# Redesigning a minibinder for a MarR family regulator

The target is a MarR family transcriptional regulator from Gammaproteobacteria.

Target sequence: MTSPILSSELRRFIYTIDSIPELEAMLLLHQVLTQVWDENSIAKRLYVSNQDAAVMLQKIAAAGICRVVQEPSQGFIYHPASDELGELIDQLAIYYPRNLIEVTNMIHSKASSSSRVQQFADAFKFFKDK

Starting binder: SDEEARRILRKKLRDFRYVGRIIIEALARGIDRELARRKLRELFDYLASQPPRQQRAFKRLRRRLERMLARL

Folding the sequences together gives this model.
Amino acid sequence: MTSPILSSELRRFIYTIDSIPELEAMLLLHQVLTQVWDENSIAKRLYVSNQDAAVMLQKIAAAGICRVVQEPSQGFIYHPASDELGELIDQLAIYYPRNLIEVTNMIHSKASSSSRVQQFADAFKFFKDK
Amino acid sequence: SDEEARRILRKKLRDFRYVGRIIIEALARGIDRELARRKLRELFDYLASQPPRQQRAFKRLRRRLERMLARL
């Protein structure tokens, strides 16, 4: 299979991503499991400020995708908190390069989608038996 | 609001700039050039399909990407 199908889980995961640079940072970490990245190296590779790189790396670590290390150098290394999360990143790494425009569009549609989902969720609470 | 709409547009332009750069870097490396050319055409078609009120910004983005191509 040369292209994965966009599963419901992968779709939901993509909707949690805030920007393409953030997605790219996840995939840089994923690409070489032993490579340590810091704010400066991410910023240079992705053409973002060191401040933006630091924010992205902290968010990615908080999501359980990478962890802070001191050895072999100070920074962040790919470390998914669960097998399921690791599988989602594996799928993203395959899907995204083949579907660049679709994924970018999904990231930017989430504000409107999130608002609609929240409206339905609130209405559902009022009409739901439980 | 006008403020939120401008913010969303800026994020969208930033992200499609990254996508365009990825495709152009693939062309520069020479790996699978026909695929990269096809994706670039898809990108330009998608940018042209954006709402009329945003077309000036997306045409500017296209010109930026074309300049990057020309330096290859």
């Amino acid at each position: 299979m040369t292209s994965p199908i966009l599963s419901s889980e992968l779709r939901r995961f993509i909707y949690t991503i805030d920007s393409i640079p953030e997605l790219e940072a996840m995939l840089l970490l994923h690409q070489v499991l032993t490579q340590v990245w810091d704010e400066n190296s991410i910023a240079k590779r992705l053409y973002v400020s060191n401040q933006d790189a630091a924010v992205m790396l902290q968010k990615i670590a908080a999501a359980g995708i990478c962890r802070v290390v001191q050895e072999p150098s100070q920074g962040f290394i790919y470390h998914p908190a669960s097998d399921e999360l690791g599988e989602l990143i594996d799928q993203l790494a395959i899907y995204y390069p083949r579907n660049l425009i679709e994924v970018t569009n999904m990231i930017h549609s989430k504000a409107s989608s999130s608002s609609r989902v929240q409206q339905f969720a609130d209405a559902f609470k009022f009409f739901k038996d439980k | 609001s006008d403020e939120e709409a401008r913010r969303i547009l800026r994020k969208k332009l930033r992200d499609f700039r990254y996508v365009g750069r990825i495709i152009i870097e693939a062309l520069a490396r020479g790996i699978d050039r026909e695929l990269a050319r096809r994706k670039l055409r898809e990108l330009f078609d998608y940018l042209a399909s954006q709402p009329p009120r945003q077309q000036r910004a997306f045409k500017r983005l296209r010109r930026r990407l074309e300049r990057m191509l020309a330096r290859l």

All structures and binding changes here are computed predictions, not measurements.

## Step 1: Arg21 to Trp

Problem: Would the binder bind better or worse after Arg21 to Trp?

Solution: Worse, the model predicts. Arg21, on the binder's first helix, rests against the target's Tyr47. The tryptophan variant cannot be placed reliably, perhaps because a rigid ring fits less easily than a flexible chain.

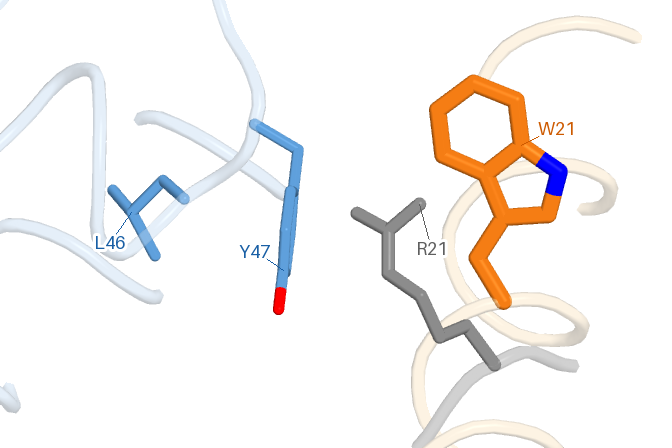
Arg21 to Trp near the target's Leu46 and Tyr47, with the old side chain gray, the new one orange and target residues blue. Only one of the repeated predictions is pictured each time, with dashes for its possible hydrogen bonds; the text follows the consensus of the predictions, so the two can differ.

## Step 2: Ala57 to Gly

Problem: Does Ala57 to Gly help, hurt or make no difference?

Solution: It looks neutral in the model. Neither residue makes steady target contact from this spot on the binder's third helix. The starting binder stays.

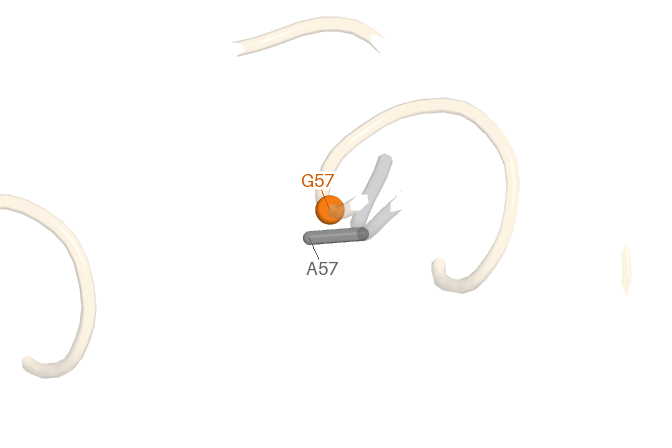
Ala57 to Gly, with no target residue close enough to draw.

## Step 3: Lys12 to Gln

Problem: Does Lys12 to Gln weaken the binder's hold?

Solution: Yes, the predicted hold drops sharply. The binder's Lys12 lies against the target's His108. The variant's placement is uncertain, and glutamine may lack the reach or charge this spot needs.

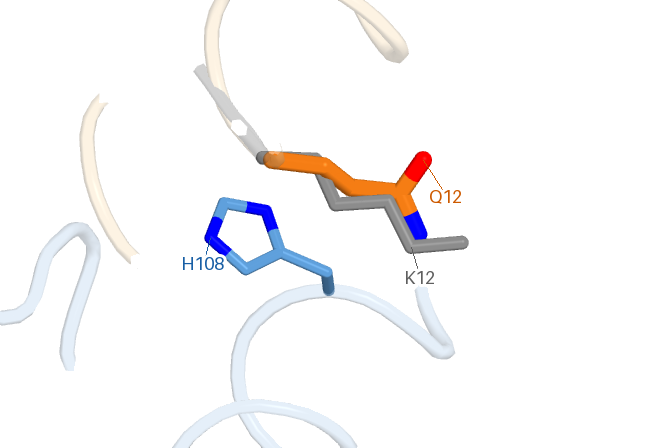
Lys12 to Gln beside the target's His108.

## Step 4: Arg14 to Lys, Arg21 to Asn

Problem: Is binding better or worse with both substitutions?

Solution: Far worse, by prediction. The binder's Arg14 only grazes the target's Ser19, while Arg21 meets target Tyr47. The variant finds no dependable position, and either substitution could be responsible.

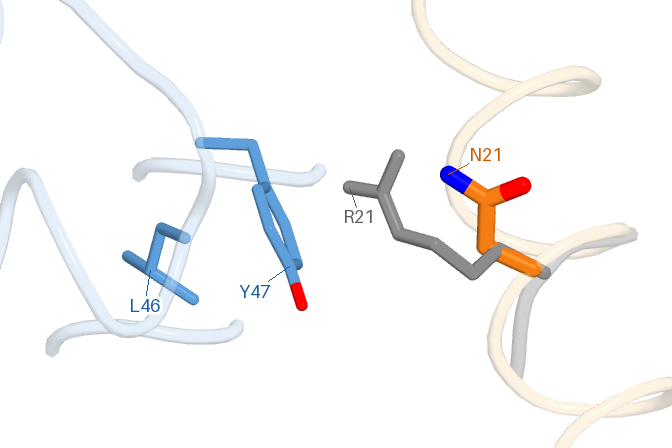
Arg21 to Asn, overlaid on the earlier pose, near the target's Leu46 and Tyr47.

## Step 5: Lys12 to Met, Ile22 to Tyr, Leu43 to His

Problem: Is this trio helpful, harmful or neutral?

Solution: Very harmful in the model, which can no longer place the binder with confidence. The trio disturbs Lys12 at target His108, Leu43 at target Ile101, and Ile22, which brushes target Glu24, Tyr96 and Leu100. The effects cannot be separated.

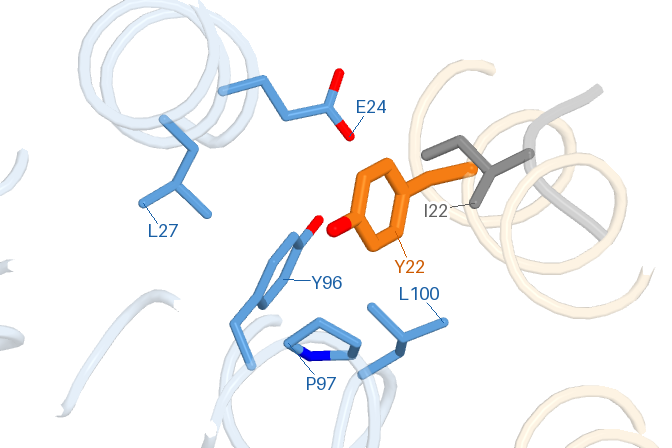
Ile22 to Tyr among the target's Glu24, Leu27, Tyr96, Pro97 and Leu100.

## Step 6: Ile22 to Val

Problem: Does Ile22 to Val loosen the grip?

Solution: Yes, the predicted grip is much weaker, and the pose becomes doubtful. Valine is just one carbon smaller, and the binder's Ile22 makes only glancing contacts, so these do not explain the size of the loss.

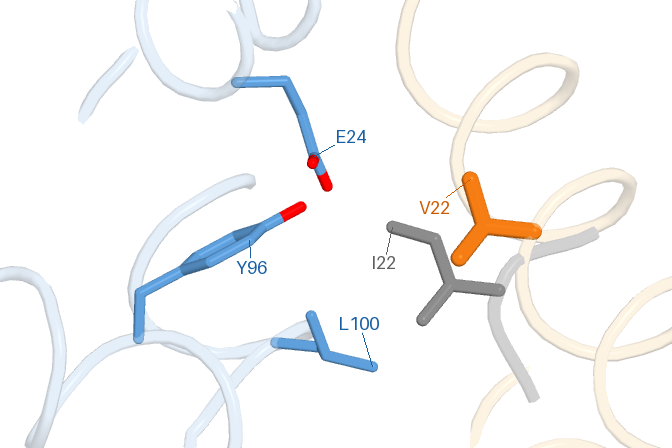
Ile22 to Val near the target's Glu24, Tyr96 and Leu100.

## Step 7: Asp15 to Glu

Problem: After Asp15 to Glu, does the binder fare better or worse?

Solution: Far worse, the model suggests. The binder's Asp15 nestles among the target's Ser19, Ile20 and His108, hydrogen bonding to His108 and the Ile20 backbone. Glutamate keeps the charge but yields no reliable pose, so length probably matters.

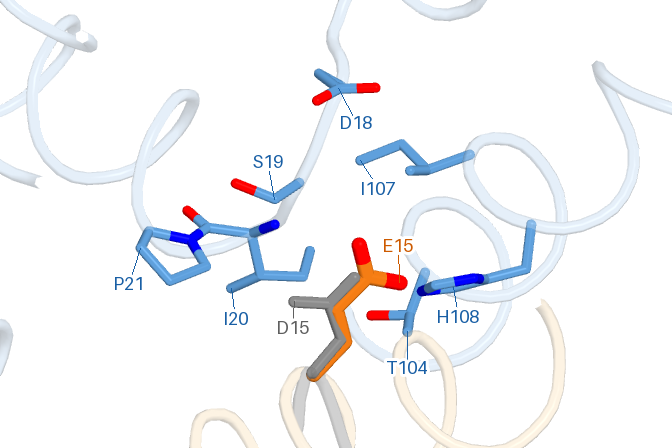
Asp15 to Glu, overlaid on the earlier pose, near the target's Ser19, Ile20 and His108.

## Step 8: Ile22 to Arg, Leu72 to Gln

Problem: Does this pair help, hurt or change nothing?

Solution: It helps predicted binding. Where isoleucine only skimmed the target, Arg22 forms a salt bridge with target Glu24, although binder Lys11 loses its bridge to target Asp18. The binder's last residue, 72, stays off the interface, so arginine is the likelier cause, though it is not tested alone. Both substitutions enter the best design so far.

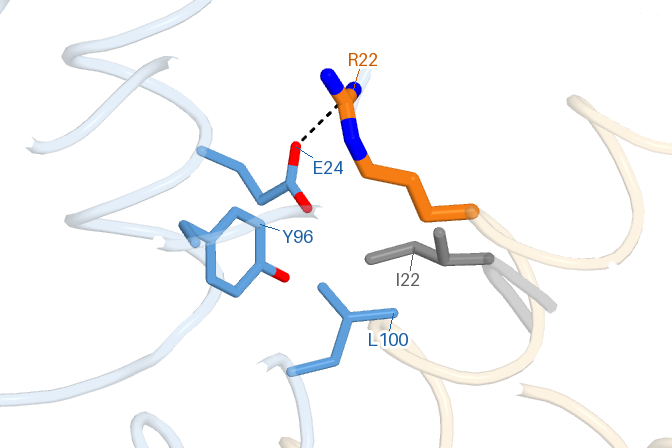
Ile22 to Arg near the target's Glu24, Tyr96 and Leu100.

## Step 9: Val19 to Leu, Leu43 to Asn

Problem: Do these substitutions reduce the hold?

Solution: Yes, the computed hold falls steeply, with no trustworthy pose. The binder's Val19 touches target Ile20 and Leu100, and Leu43 touches target Ile101. Extra bulk at 19 or polarity at 43 could spoil these hydrophobic contacts.

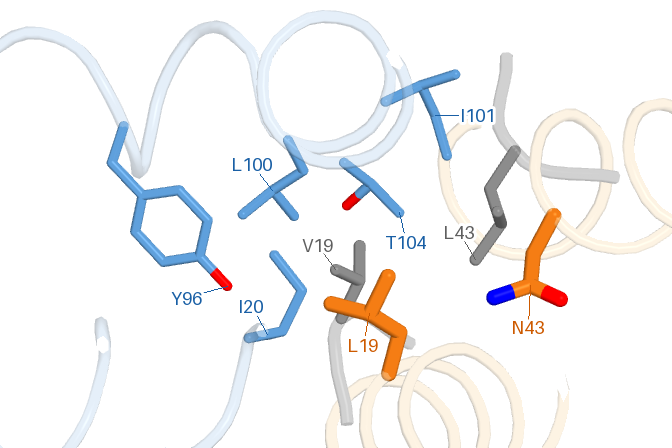
Val19 to Leu and Leu43 to Asn near the target's Ile20, Leu100 and Ile101.

## Step 10: Tyr18 to Val

Problem: Is binding better or worse after Tyr18 to Val?

Solution: Far better, by prediction. The binder's Tyr18 touches target Pro21 and hydrogen bonds to the backbone of target Leu46 and Tyr47. Valine sits against target Ile20 and Glu24 instead.

Meanwhile, binder Arg17 picks up the Tyr47 backbone and binder Phe16 reaches target His108, while Asp15 leaves target Ser19. Removing the rigid ring may let the helix settle more comfortably. Val18 is carried forward.

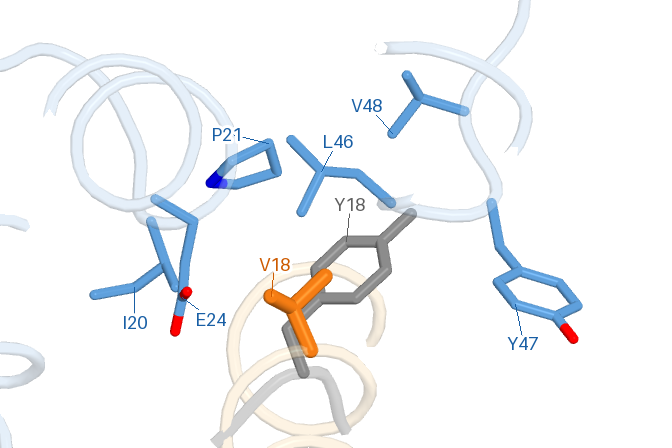
Tyr18 to Val among the target's Ile20, Pro21, Glu24, Leu46 and Tyr47.

## Step 11: Glu4 to Ile, Asp15 to Leu, Leu43 to Gln

Problem: How does this trio rate: helpful, harmful or neutral?

Solution: Very harmful in the model, leaving the placement uncertain. The binder's Glu4 has no steady target contact, but leucine cannot make Asp15's hydrogen bonds, and glutamine puts a polar group where Leu43 meets target Ile101. Either could be costly.

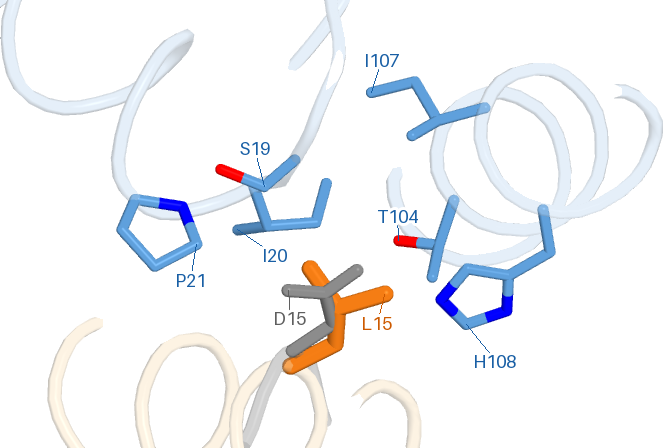
Asp15 to Leu, overlaid on the earlier pose, near the target's Ser19, Ile20 and His108.

## Step 12: Lys39 to His

Problem: Does Lys39 to His weaken the hold?

Solution: No, the predicted hold becomes firmer. Lys39, on the binder's second helix, touches target Arg98 and hydrogen bonds to its backbone. Histidine does the same and extends both interactions to target Leu100, suggesting that its compact polar ring suits this site.

Elsewhere, binder Arg14 gains a salt bridge with target Asp52, and Lys11 and Asp15 contact target Ser19. His39 joins the best design so far.

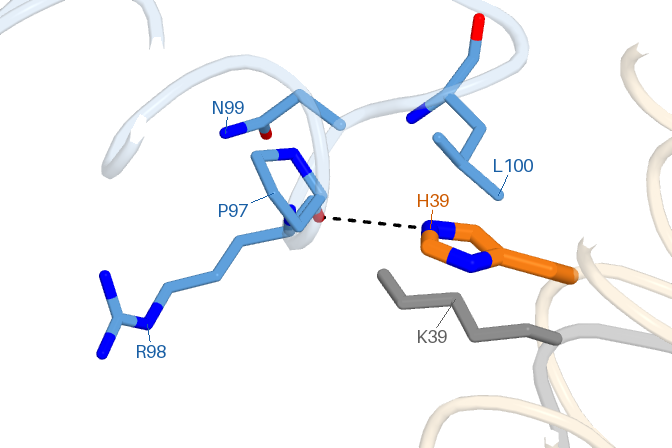
Lys39 to His beside the target's Pro97, Arg98, Asn99 and Leu100.

## Step 13: Asp15 to Gln

Problem: Would the binder do better or worse with Asp15 to Gln?

Solution: Far worse, the model predicts. Glutamine keeps the contacts with target Ser19 and Ile20, including the backbone hydrogen bond, but loses target His108. Binder Arg17 also lets go of target Tyr47. As with glutamate, the longer side chain seems a poor fit.

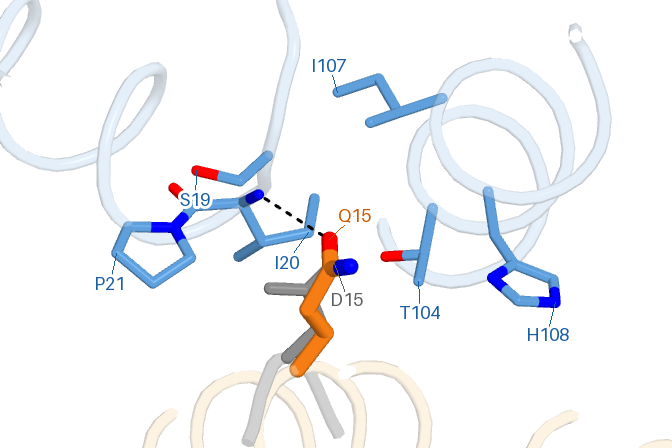
Asp15 to Gln near the target's Ser19, Ile20 and His108.

## Step 14: Leu35 to Phe, His39 to Tyr

Problem: Do these substitutions help, hurt or leave binding alone?

Solution: They hurt predicted binding badly. Phe35 loses leucine's contact with target Arg98. Tyr39 still touches target Arg98 and Leu100 but drops the hydrogen bond to the Leu100 backbone, and binder Glu42 leaves target Ile101. The larger rings may crowd this region, though neither is tested alone.

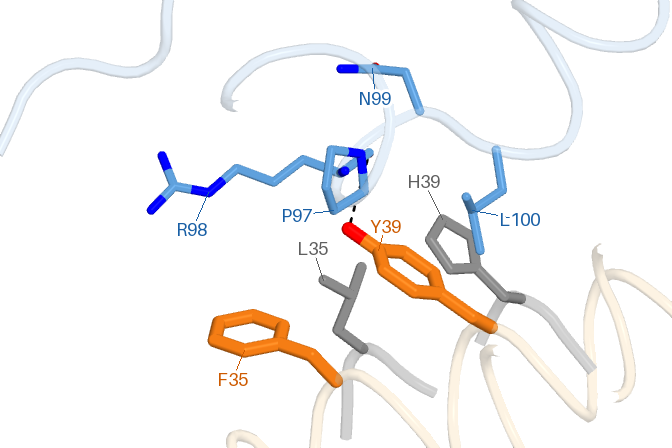
Leu35 to Phe and His39 to Tyr near the target's Arg98, Asn99 and Leu100.

## Step 15: Arg14 to Met, Arg17 to Ile

Problem: Does this pair reduce the grip?

Solution: No, the predicted grip is about the same. Met14 trades target Pro21 and the Asp52 salt bridge for target Val48, and Ile17 gives up the Tyr47 backbone bond. A new hydrogen bond from binder Tyr46 to target His108 may compensate. The pair is not kept.

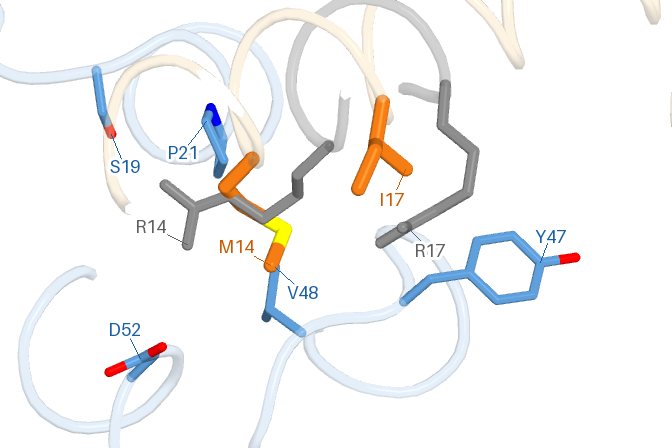
Arg14 to Met and Arg17 to Ile near the target's Pro21, Tyr47, Val48 and Asp52.

## Step 16: Ala5 to Glu, Val18 to Arg, Leu47 to Ile

Problem: Is binding better or worse with these substitutions?

Solution: Better, by prediction. Arg18 leaves valine's partners to touch target Pro21 and hydrogen bond to the backbone of target Leu46 and Tyr47. These are tyrosine's old contacts, perhaps made more comfortably by a flexible chain. Binder Phe16 shifts from target His108 to Asn105, and Arg14 loses its salt bridge.

Binder positions 5 and 47 make no steady target contact, so Arg18 is a plausible but unproven cause. All three are carried forward.

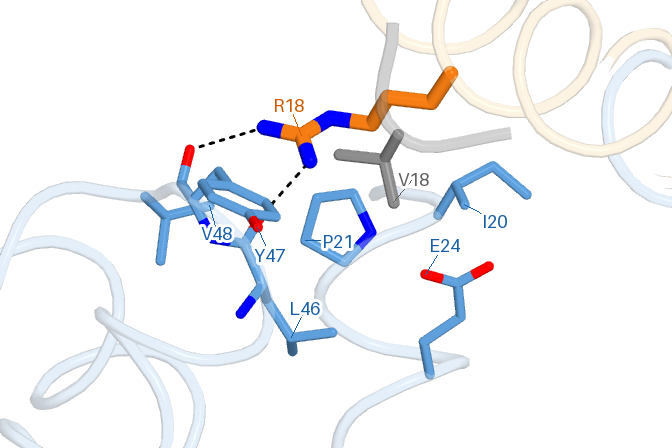
Val18 to Arg among the target's Ile20, Pro21, Glu24, Leu46 and Tyr47.

## Step 17: Phe16 to Leu

Problem: Is Phe16 to Leu helpful, harmful or neutral?

Solution: Harmful in the model. The binder's Phe16 lies across target Thr104 and Asn105, whereas leucine touches His108 instead. Even with a new salt bridge from binder Arg18 to target Glu24, the broad ring seems to be missed.

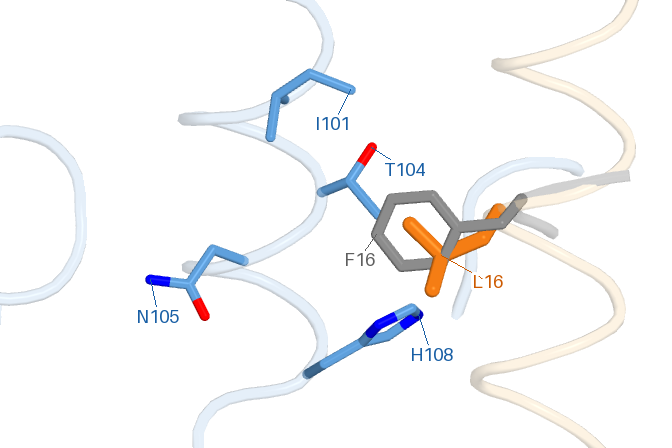
Phe16 to Leu near the target's Ile101, Thr104, Asn105 and His108.

## Step 18: Asp15 to Glu, Ile23 to Leu, Leu35 to Ala

Problem: Does this trio weaken the hold?

Solution: Yes, the predicted hold is far weaker and the pose unreliable. Glu15, already damaging alone in step 7, is the main suspect. Changing the binder's Ile23 at target Leu100 and Leu35 at target Arg98 may add to the loss.

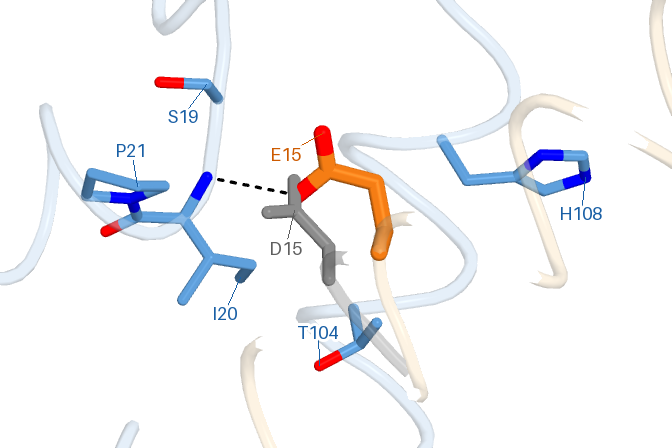
Asp15 to Glu near the target's Ser19, Ile20 and His108.

## The final design

The best design overall comes from step 16 and carries Glu5, Arg18, Arg22, His39, Ile47 and Gln72. It has a confidently modelled interface and is predicted to bind far better than the start.

Final binder: SDEEERRILRKKLRDFRRVGRRIIEALARGIDRELARRHLRELFDYIASQPPRQQRAFKRLRRRLERMLARQ

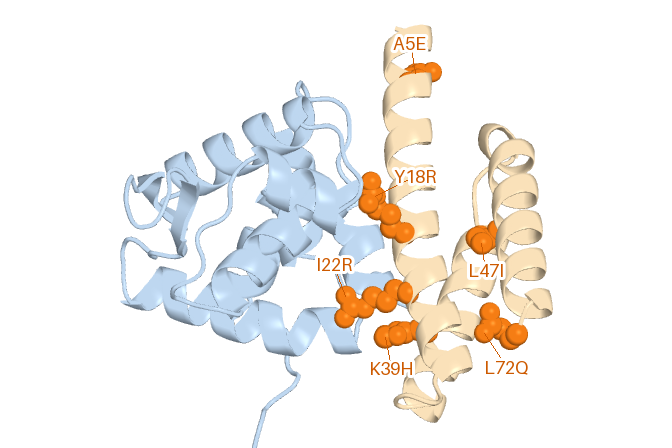
The final complex, with the target pale blue, the binder pale orange and side chains that differ from the start as orange spheres.

## What this target wants

On the binder's first helix, the predictions favor a short aspartate at 15, bonded to the target's His108 and Ile20 backbone. They also favor Lys12 against target His108 and an aromatic Phe16 over target Thr104 and Asn105. Arg22 pairs with target Glu24, and Arg18 reaches the backbone of target Leu46 and Tyr47, though both arrive with other substitutions. Valine at 18 also beats tyrosine.

On the second helix, they favor a compact, polar His39 along the target backbone from Arg98 to Leu100. Across both helices, the binder's hydrophobic Val19, Ile23, Leu35 and Leu43 meet target Ile20, Leu100, Arg98 and Ile101 respectively. These look worth keeping, although they are only changed in combinations.

The predictions argue against longer side chains at binder position 15, and against Gln12, Leu16, Trp21 and Val22. Less certainly, they discourage polar residues at 43 and larger rings at 35 and 39 together.